# Fitting a Minibinder to a Thioredoxin Family Protein

A tryptophan, the only one in the chain, stood out on a strand of the target, a thioredoxin family protein from Myxococcota. Near its broad aromatic ring lay a helix bearing both acidic and basic side chains.

The target sequence, possibly one domain of the protein: MADVELLYFPDCPNVPAAREQLARAFAAVGLAPHWTEVDMSAESVPEHARGYGSPTILIDRCEVTGVAPLGGSSCRVYAGSDLRGAPPLDVIVARLRIASDSGSAEGT

The starting minibinder, 75 residues long: NKTLVALRIIEKGDIFYLIYILRDDDDGGRLYLYVTESEYNPNKGVYEPKKEVEYEFDSFDDAKKKFDEIVKELQ

A model of the two together, with the target as the first chain:
Amino acid sequence: MADVELLYFPDCPNVPAAREQLARAFAAVGLAPHWTEVDMSAESVPEHARGYGSPTILIDRCEVTGVAPLGGSSCRVYAGSDLRGAPPLDVIVARLRIASDSGSAEGT
Amino acid sequence: NKTLVALRIIEKGDIFYLIYILRDDDDGGRLYLYVTESEYNPNKGVYEPKKEVEYEFDSFDDAKKKFDEIVKELQ
Repeated sequence: MADVELLYFPDCPNVPAAREQLARAFAAVGLAPHWTEVDMSAESVPEHARGYGSPTILIDRCEVTGVAPLGGSSCRVYAGSDLRGAPPLDVIVARLRIASDSGSAEGT
Repeated sequence: NKTLVALRIIEKGDIFYLIYILRDDDDGGRLYLYVTESEYNPNKGVYEPKKEVEYEFDSFDDAKKKFDEIVKELQ
């Protein structure tokens, strides 16, 4: 039960690309798709979601490409991605597989 | 925050359709159904958005009914 969040700014033109990559990643892993979208311009942004550019994908509160939040509010560049403006599909798939294998409670 | 509550992917050739419902958890649970169409651009190596349609509903049942209709039309 991975906790998947899509962090975005409403004016970012790359948000549809991030949704497309998430949808493809869930399909590739064979999981029913589920995520929450967090509007980073809202007053109620959770602390763990602050400081990222748009779009950003978090899985279990970890950014999928391994970057730290650096306090930007701009559109991110994902160089070499198979879908411009979004994290590479294979990166999301790998992180999602790790999260789904660990599951909640990690087998306690 | 919005929660994804339904999603379907349909691919036809180079066209990628994404049909999904988001529930606005901060606005009485209002439902937004999106239908997006994107096309692969081999010259750039990326998918490019072509079209996006948005529908609003007050109930999941109404949103899901429209969702099912659109999926059937696109298949």

Every structure and binding outcome here came from computation, with nothing measured. Each mutant was made from the best design so far and compared with it, and all swaps were in the binder.

## 1. F16K+R23E

Under F16K+R23E, the predicted interface became weaker. Both swaps lay on the binder's second strand, one replacing an aromatic ring with a positive charge and the other reversing a charge. Neither the start nor the mutant could be placed reliably on the target, so contacts offered no explanation. The starting design was kept.

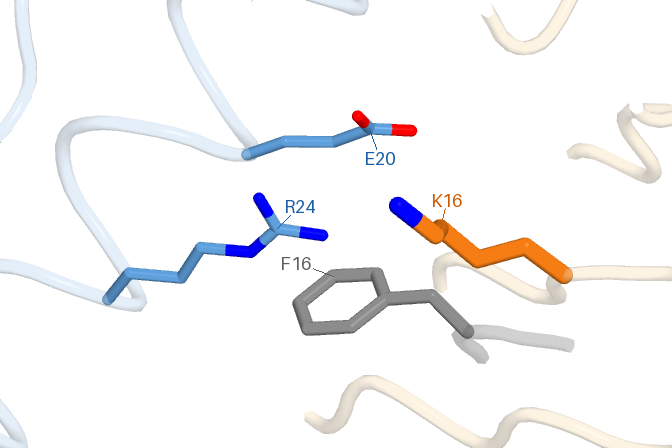
F16K with target E20 and R24, showing the old side chain in gray, the new one in orange and target residues in blue. Dashes in these pictures mark polar contacts in a single prediction; only those that persist from model to model count as bonds in the text.

## 2. K2F+F16Y

For K2F+F16Y, modelled binding went down. The first strand exchanged a lysine for a hydrophobic ring, while the ring at binder position 16 gained a hydroxyl. There was still no dependable binding geometry to interpret, and the mutant was dropped.

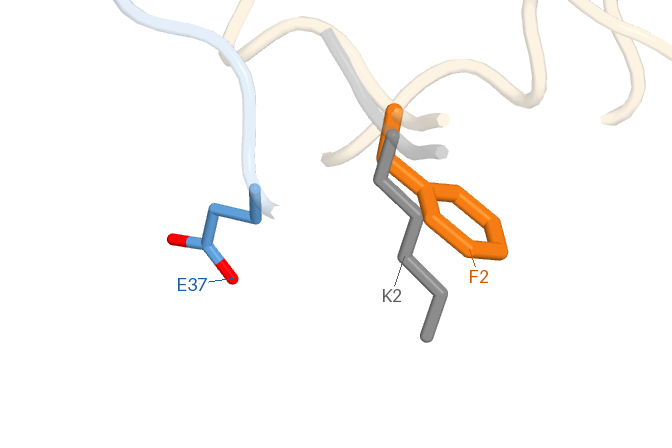
K2F with target E37.

## 3. L4V+L7A+F16K

With L4V+L7A+F16K, the binder was predicted to grip the target far better, and a defined complex emerged. On the first strand, binder V4 hydrogen-bonded backbone to backbone with target W35 and rested against target W35 and E37. Binder A7 fitted against target P33 and W35. Binder K16 formed a salt bridge with target E20, despite the like charge of target R24 nearby.

Trimming both leucines plausibly let the strands come close enough to pair, although no swap could be credited alone. All three were carried forward.

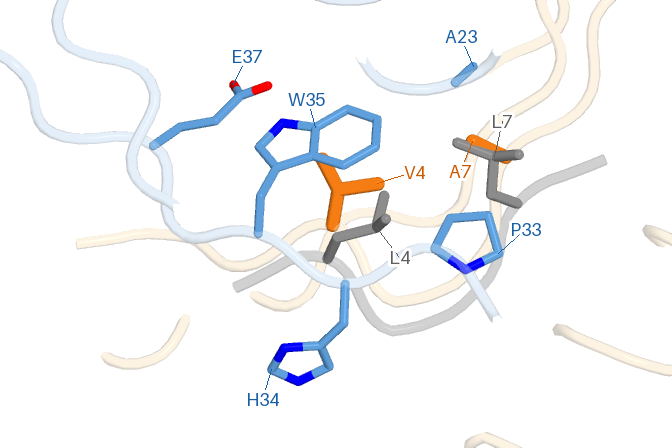
L4V and L7A with target A23, P33, H34, W35 and E37.

## 4. V4L+A7L+S38Y

V4L+A7L+S38Y, compared with the best design so far, produced far looser predicted binding. Restoring both leucines removed the compact side chains that had met target W35, and the complex lost its defined arrangement even with binder K16 present. Binder S38, on the third strand, had made no lasting contact, so crowding along the first strand seemed the likelier cause. The mutant was discarded.

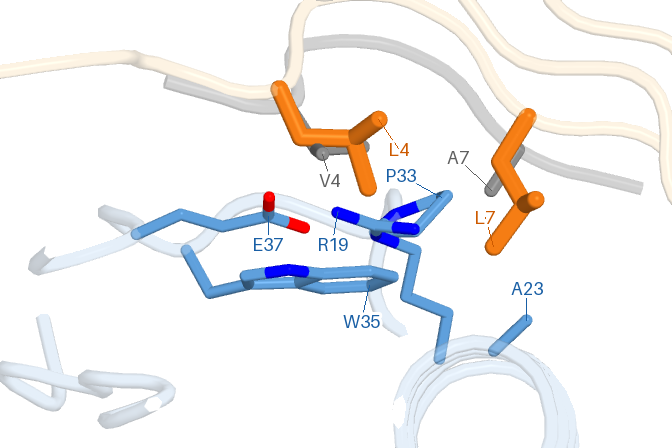
V4L and A7L with target R19, A23, P33, W35 and E37.

## 5. K2R+E11K

The prediction for K2R+E11K was a large setback. Binder R2 preserved the backbone hydrogen bond to target E37. Reversing the charge of binder E11, further along the first strand, relieved a possible repulsion from target E20 but broke the salt bridge to target R24. That loss probably outweighed a new contact between binder I9 and target A23. Neither swap was kept.

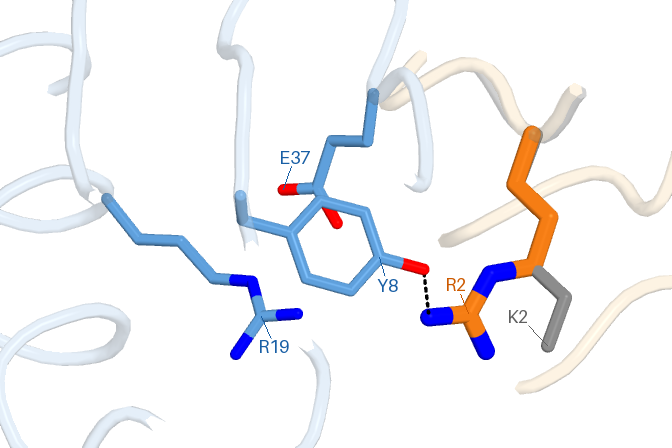
K2R with target Y8, R19 and E37.

## 6. T36E+S38Y

Under T36E+S38Y, the modelled interface became stronger. On the third strand, binder position 36 made no persistent contact as either threonine or glutamate, while the new Y38 just grazed target P16. Binder I9 also gained packing against target A23. Aromatic rings often sit well against proline, but so faint a contact explained the gain only in part. Both swaps entered the best design so far.

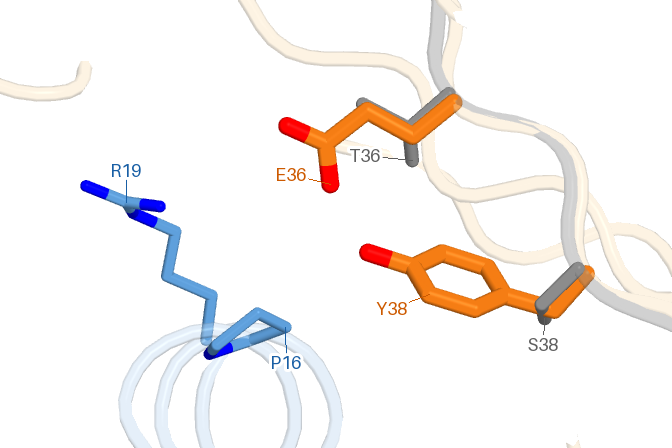
S38Y and T36E with target P16 and R19.

## 7. K2R+V4L+V5A

For K2R+V4L+V5A, computed binding went down. The backbone bonds to target E37 and W35 survived, and binder A5 brushed target P33 and H34 as valine had. The longer binder L4, however, leaned on target P33 in place of E37, and binder A7 lost target W35. This suggested a disturbed fit, for which a new contact between binder L22 and target E37 did not compensate. The mutant was set aside.

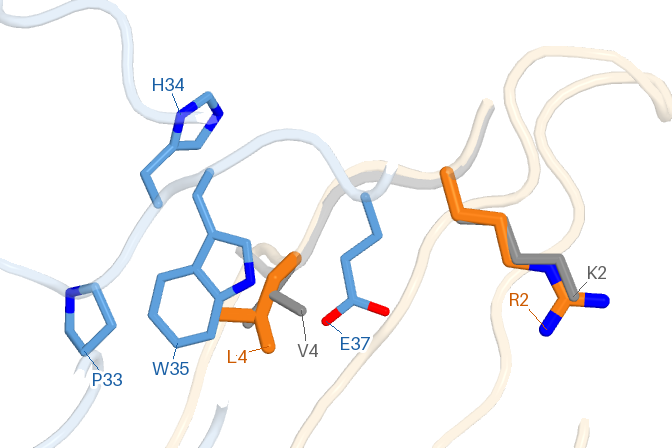
V4L and K2R with target P33, H34, W35 and E37.

## 8. V4H+E11Y

With V4H+E11Y, the binder was expected to hold the target far less well, and its placement became uncertain. Histidine put a polar ring where valine had nestled against target W35, and tyrosine removed the charge that had paired with target R24. Either change could have been responsible, and neither was retained.

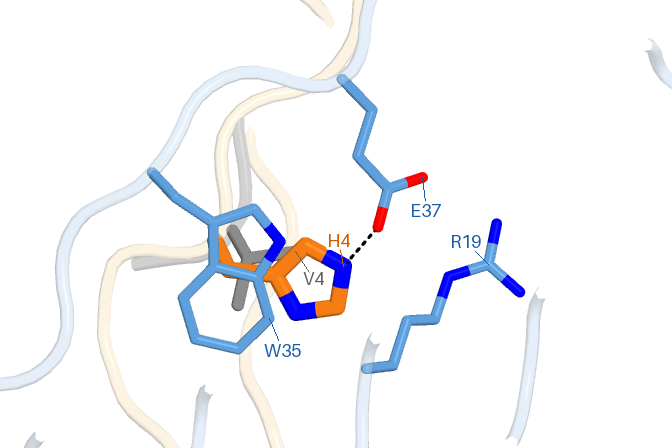
V4H with target R19, W35 and E37.

## 9. I9V+D26Y

I9V+D26Y, set against the best design so far, gave roughly equivalent predicted binding. Binder V9, one carbon smaller than isoleucine, still met target E20 and R24 but no longer reached target A23. Binder A7 picked up that contact, perhaps balancing the loss. Binder position 26, in a loop, had no stable partner on the target before or after. The swaps were not adopted.

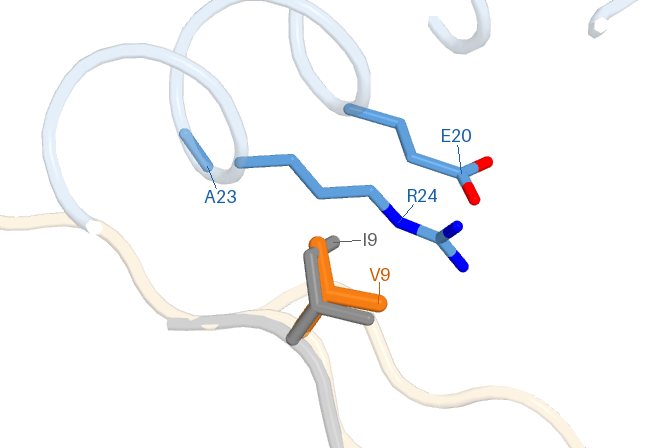
I9V with target E20, A23 and R24.

## 10. E11Q+Y38A

The computed verdict on E11Q+Y38A was a setback. Glutamine kept the approximate shape of binder E11 without its charge, and the salt bridge to target R24 disappeared. Binder A38 lost the light touch on target P16, and binder I9 lost target A23. The result agreed with a useful role for the acid, though removing the tyrosine may also have mattered. The mutant was dropped.

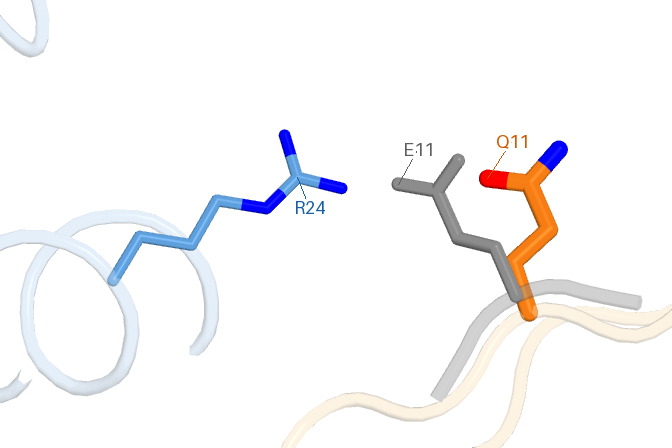
E11Q with target R24.

## 11. V4L+K16F+E36D

Under V4L+K16F+E36D, the predicted interface became much weaker. Binder L4 again traded target E37 for P33, and binder A7 again parted from target W35. Binder F16 only skimmed target E20, where lysine had made a salt bridge, and binder D36 remained unengaged.

Several contacts appeared, including a hydrogen bond from binder Y47 to target E20, but they apparently could not offset the altered packing and missing charge pair. None of the swaps was kept.

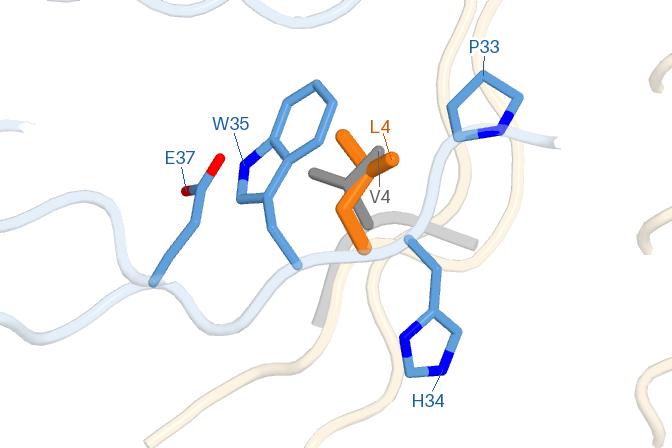
V4L with target P33, H34, W35 and E37.

## 12. A7Q+Y20G

For A7Q+Y20G, modelled binding fell sharply, and no trustworthy complex remained. Glutamine brought a long polar side chain where a methyl group had fitted against target P33 and W35. Glycine removed binder Y20, which had both lain against and hydrogen-bonded to target R19, and it may also have loosened the second strand. These effects could not be separated, and the mutant was rejected.

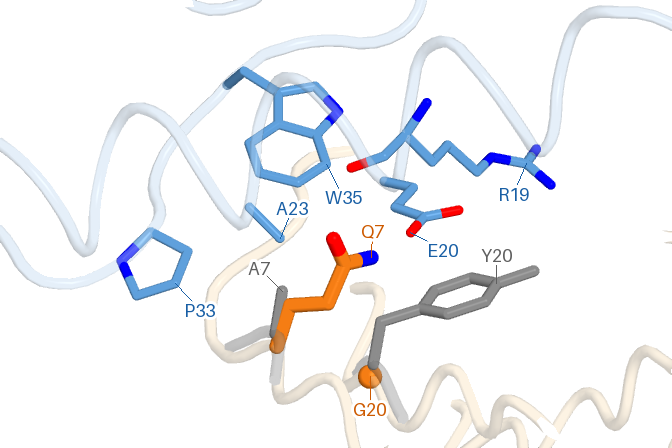
A7Q and Y20G with target R19, E20, A23, P33 and W35.

## 13. V4L+L18I+E36D

With V4L+L18I+E36D, the binder's predicted grip was far worse. Binder L4 met target R19, P33 and W35 but not E37, and binder A7 once more lost target W35. On the second strand, binder L18 had rested against target R19, whereas isoleucine, which branches nearer the backbone, merely brushed target E20. Binder D36 made no lasting contact. Shape thus appeared to matter even among similar hydrophobic residues, and the best design so far stood.

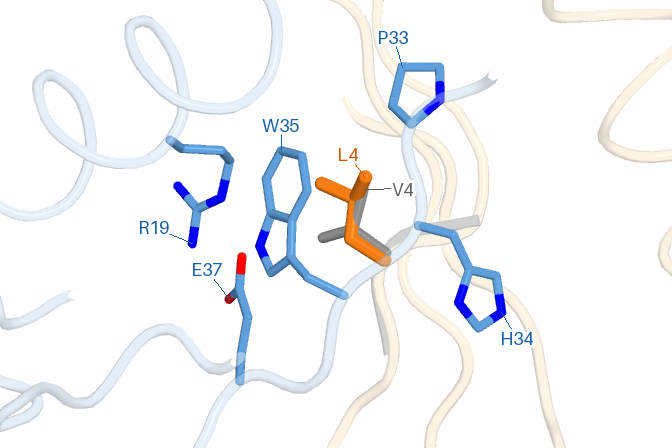
V4L with target R19, P33, H34, W35 and E37.

## 14. N1D+V4K+K16L

N1D+V4K+K16L, relative to the best design so far, produced much looser computed binding, with no reliable placement on the target. Aspartate added a charge where binder N1 had touched target T36 and V38. Lysine put a long, charged chain in the valine's place beside target W35, and leucine could not supply the salt bridge to target E20. Any of these might have contributed, and all were discarded.

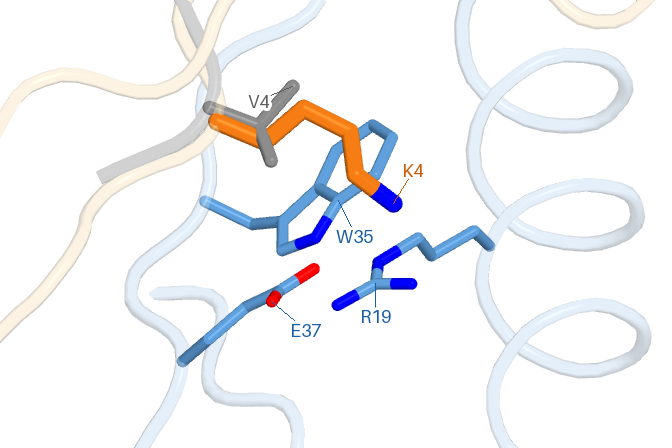
V4K, with the mutant laid onto the earlier design's pose, alongside target R19, W35 and E37.

## 15. N1S+I9V+Y20W

In sum, N1S+I9V+Y20W was a predicted improvement. Binder S1 gave up the contacts with target T36 and V38, and binder V9 kept only target E20. Binder W20 lost tyrosine's hydrogen bond to target R19 but still lay against that arginine. Meanwhile, binder A7 gained target A23, and binder Y38 settled more fully onto target P16.

Tryptophan's broad, electron-rich face suits arginine, and I9V had been part of a neutral mutant. Y20W was therefore a plausible source of the gain, though it was never tested alone. All three swaps were carried forward.

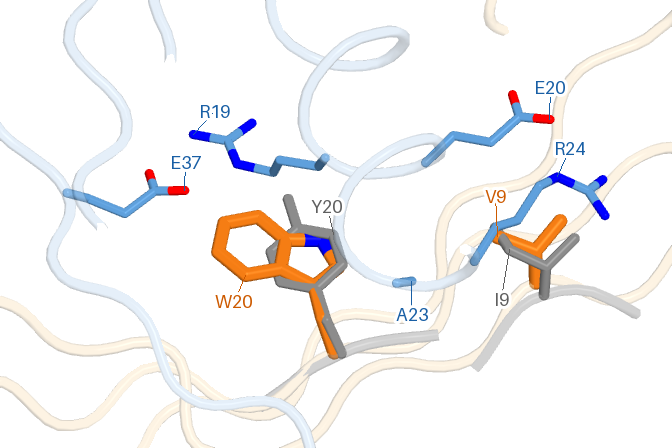
I9V and Y20W with target R19, E20, A23, R24 and E37.

## 16. T3R+V5T+Y38M

Under T3R+V5T+Y38M, the modelled interface became weaker. Binder T3 had sat against target H34, but arginine only grazed target W35 and T36. Binder T5 kept a faint contact with target P33 and lost H34, while binder M38 still met target P16. Losing the packing on the histidine, along with a strand-favoring threonine at binder position 3, may have been the main cost. The mutant was not kept.

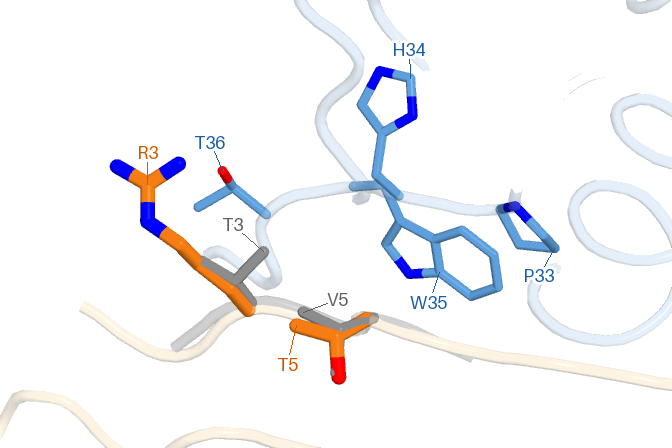
T3R and V5T with target P33, H34, W35 and T36.

## The resulting design and the target's preferences

The best design overall was mutant 15, which carried N1S+L4V+L7A+I9V+F16K+Y20W+T36E+S38Y. It had a confidently modelled interface and was predicted to bind far better than the start.

Its sequence: SKTVVAARVIEKGDIKYLIWILRDDDDGGRLYLYVEEYEYNPNKGVYEPKKEVEYEFDSFDDAKKKFDEIVKELQ

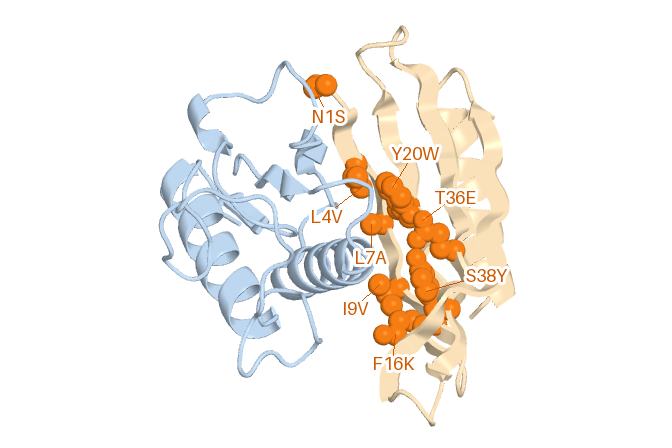
The whole final complex, with the target in pale blue, the binder in pale orange and side chains that differ from the start as orange spheres.

The predictions favored a binder strand paired with the target's strand, through backbone hydrogen bonds from binder K2 to target E37 and from binder V4 to target W35. Compact side chains accompanied that pairing: binder T3 against target H34, binder V4 against target W35 and E37, and binder A7 among target A23, P33 and W35.

Along the target helix, they favored complementary charges, with an acid at binder position 11 for target R24 and a lysine at binder position 16 for target E20. Packing completed the site, with binder L18 and W20 on target R19, binder Y38 on target P16, and either valine or isoleucine at binder position 9 against target E20.

The predictions argued against larger or charged residues at binder position 4, bulk at position 7, the loss of either salt bridge, and the loss of packing on target R19 or H34. Each preference was inferred from combined swaps, but the most consistent concerned the valine beside the target's tryptophan: every mutant that replaced binder V4 was predicted to bind less well.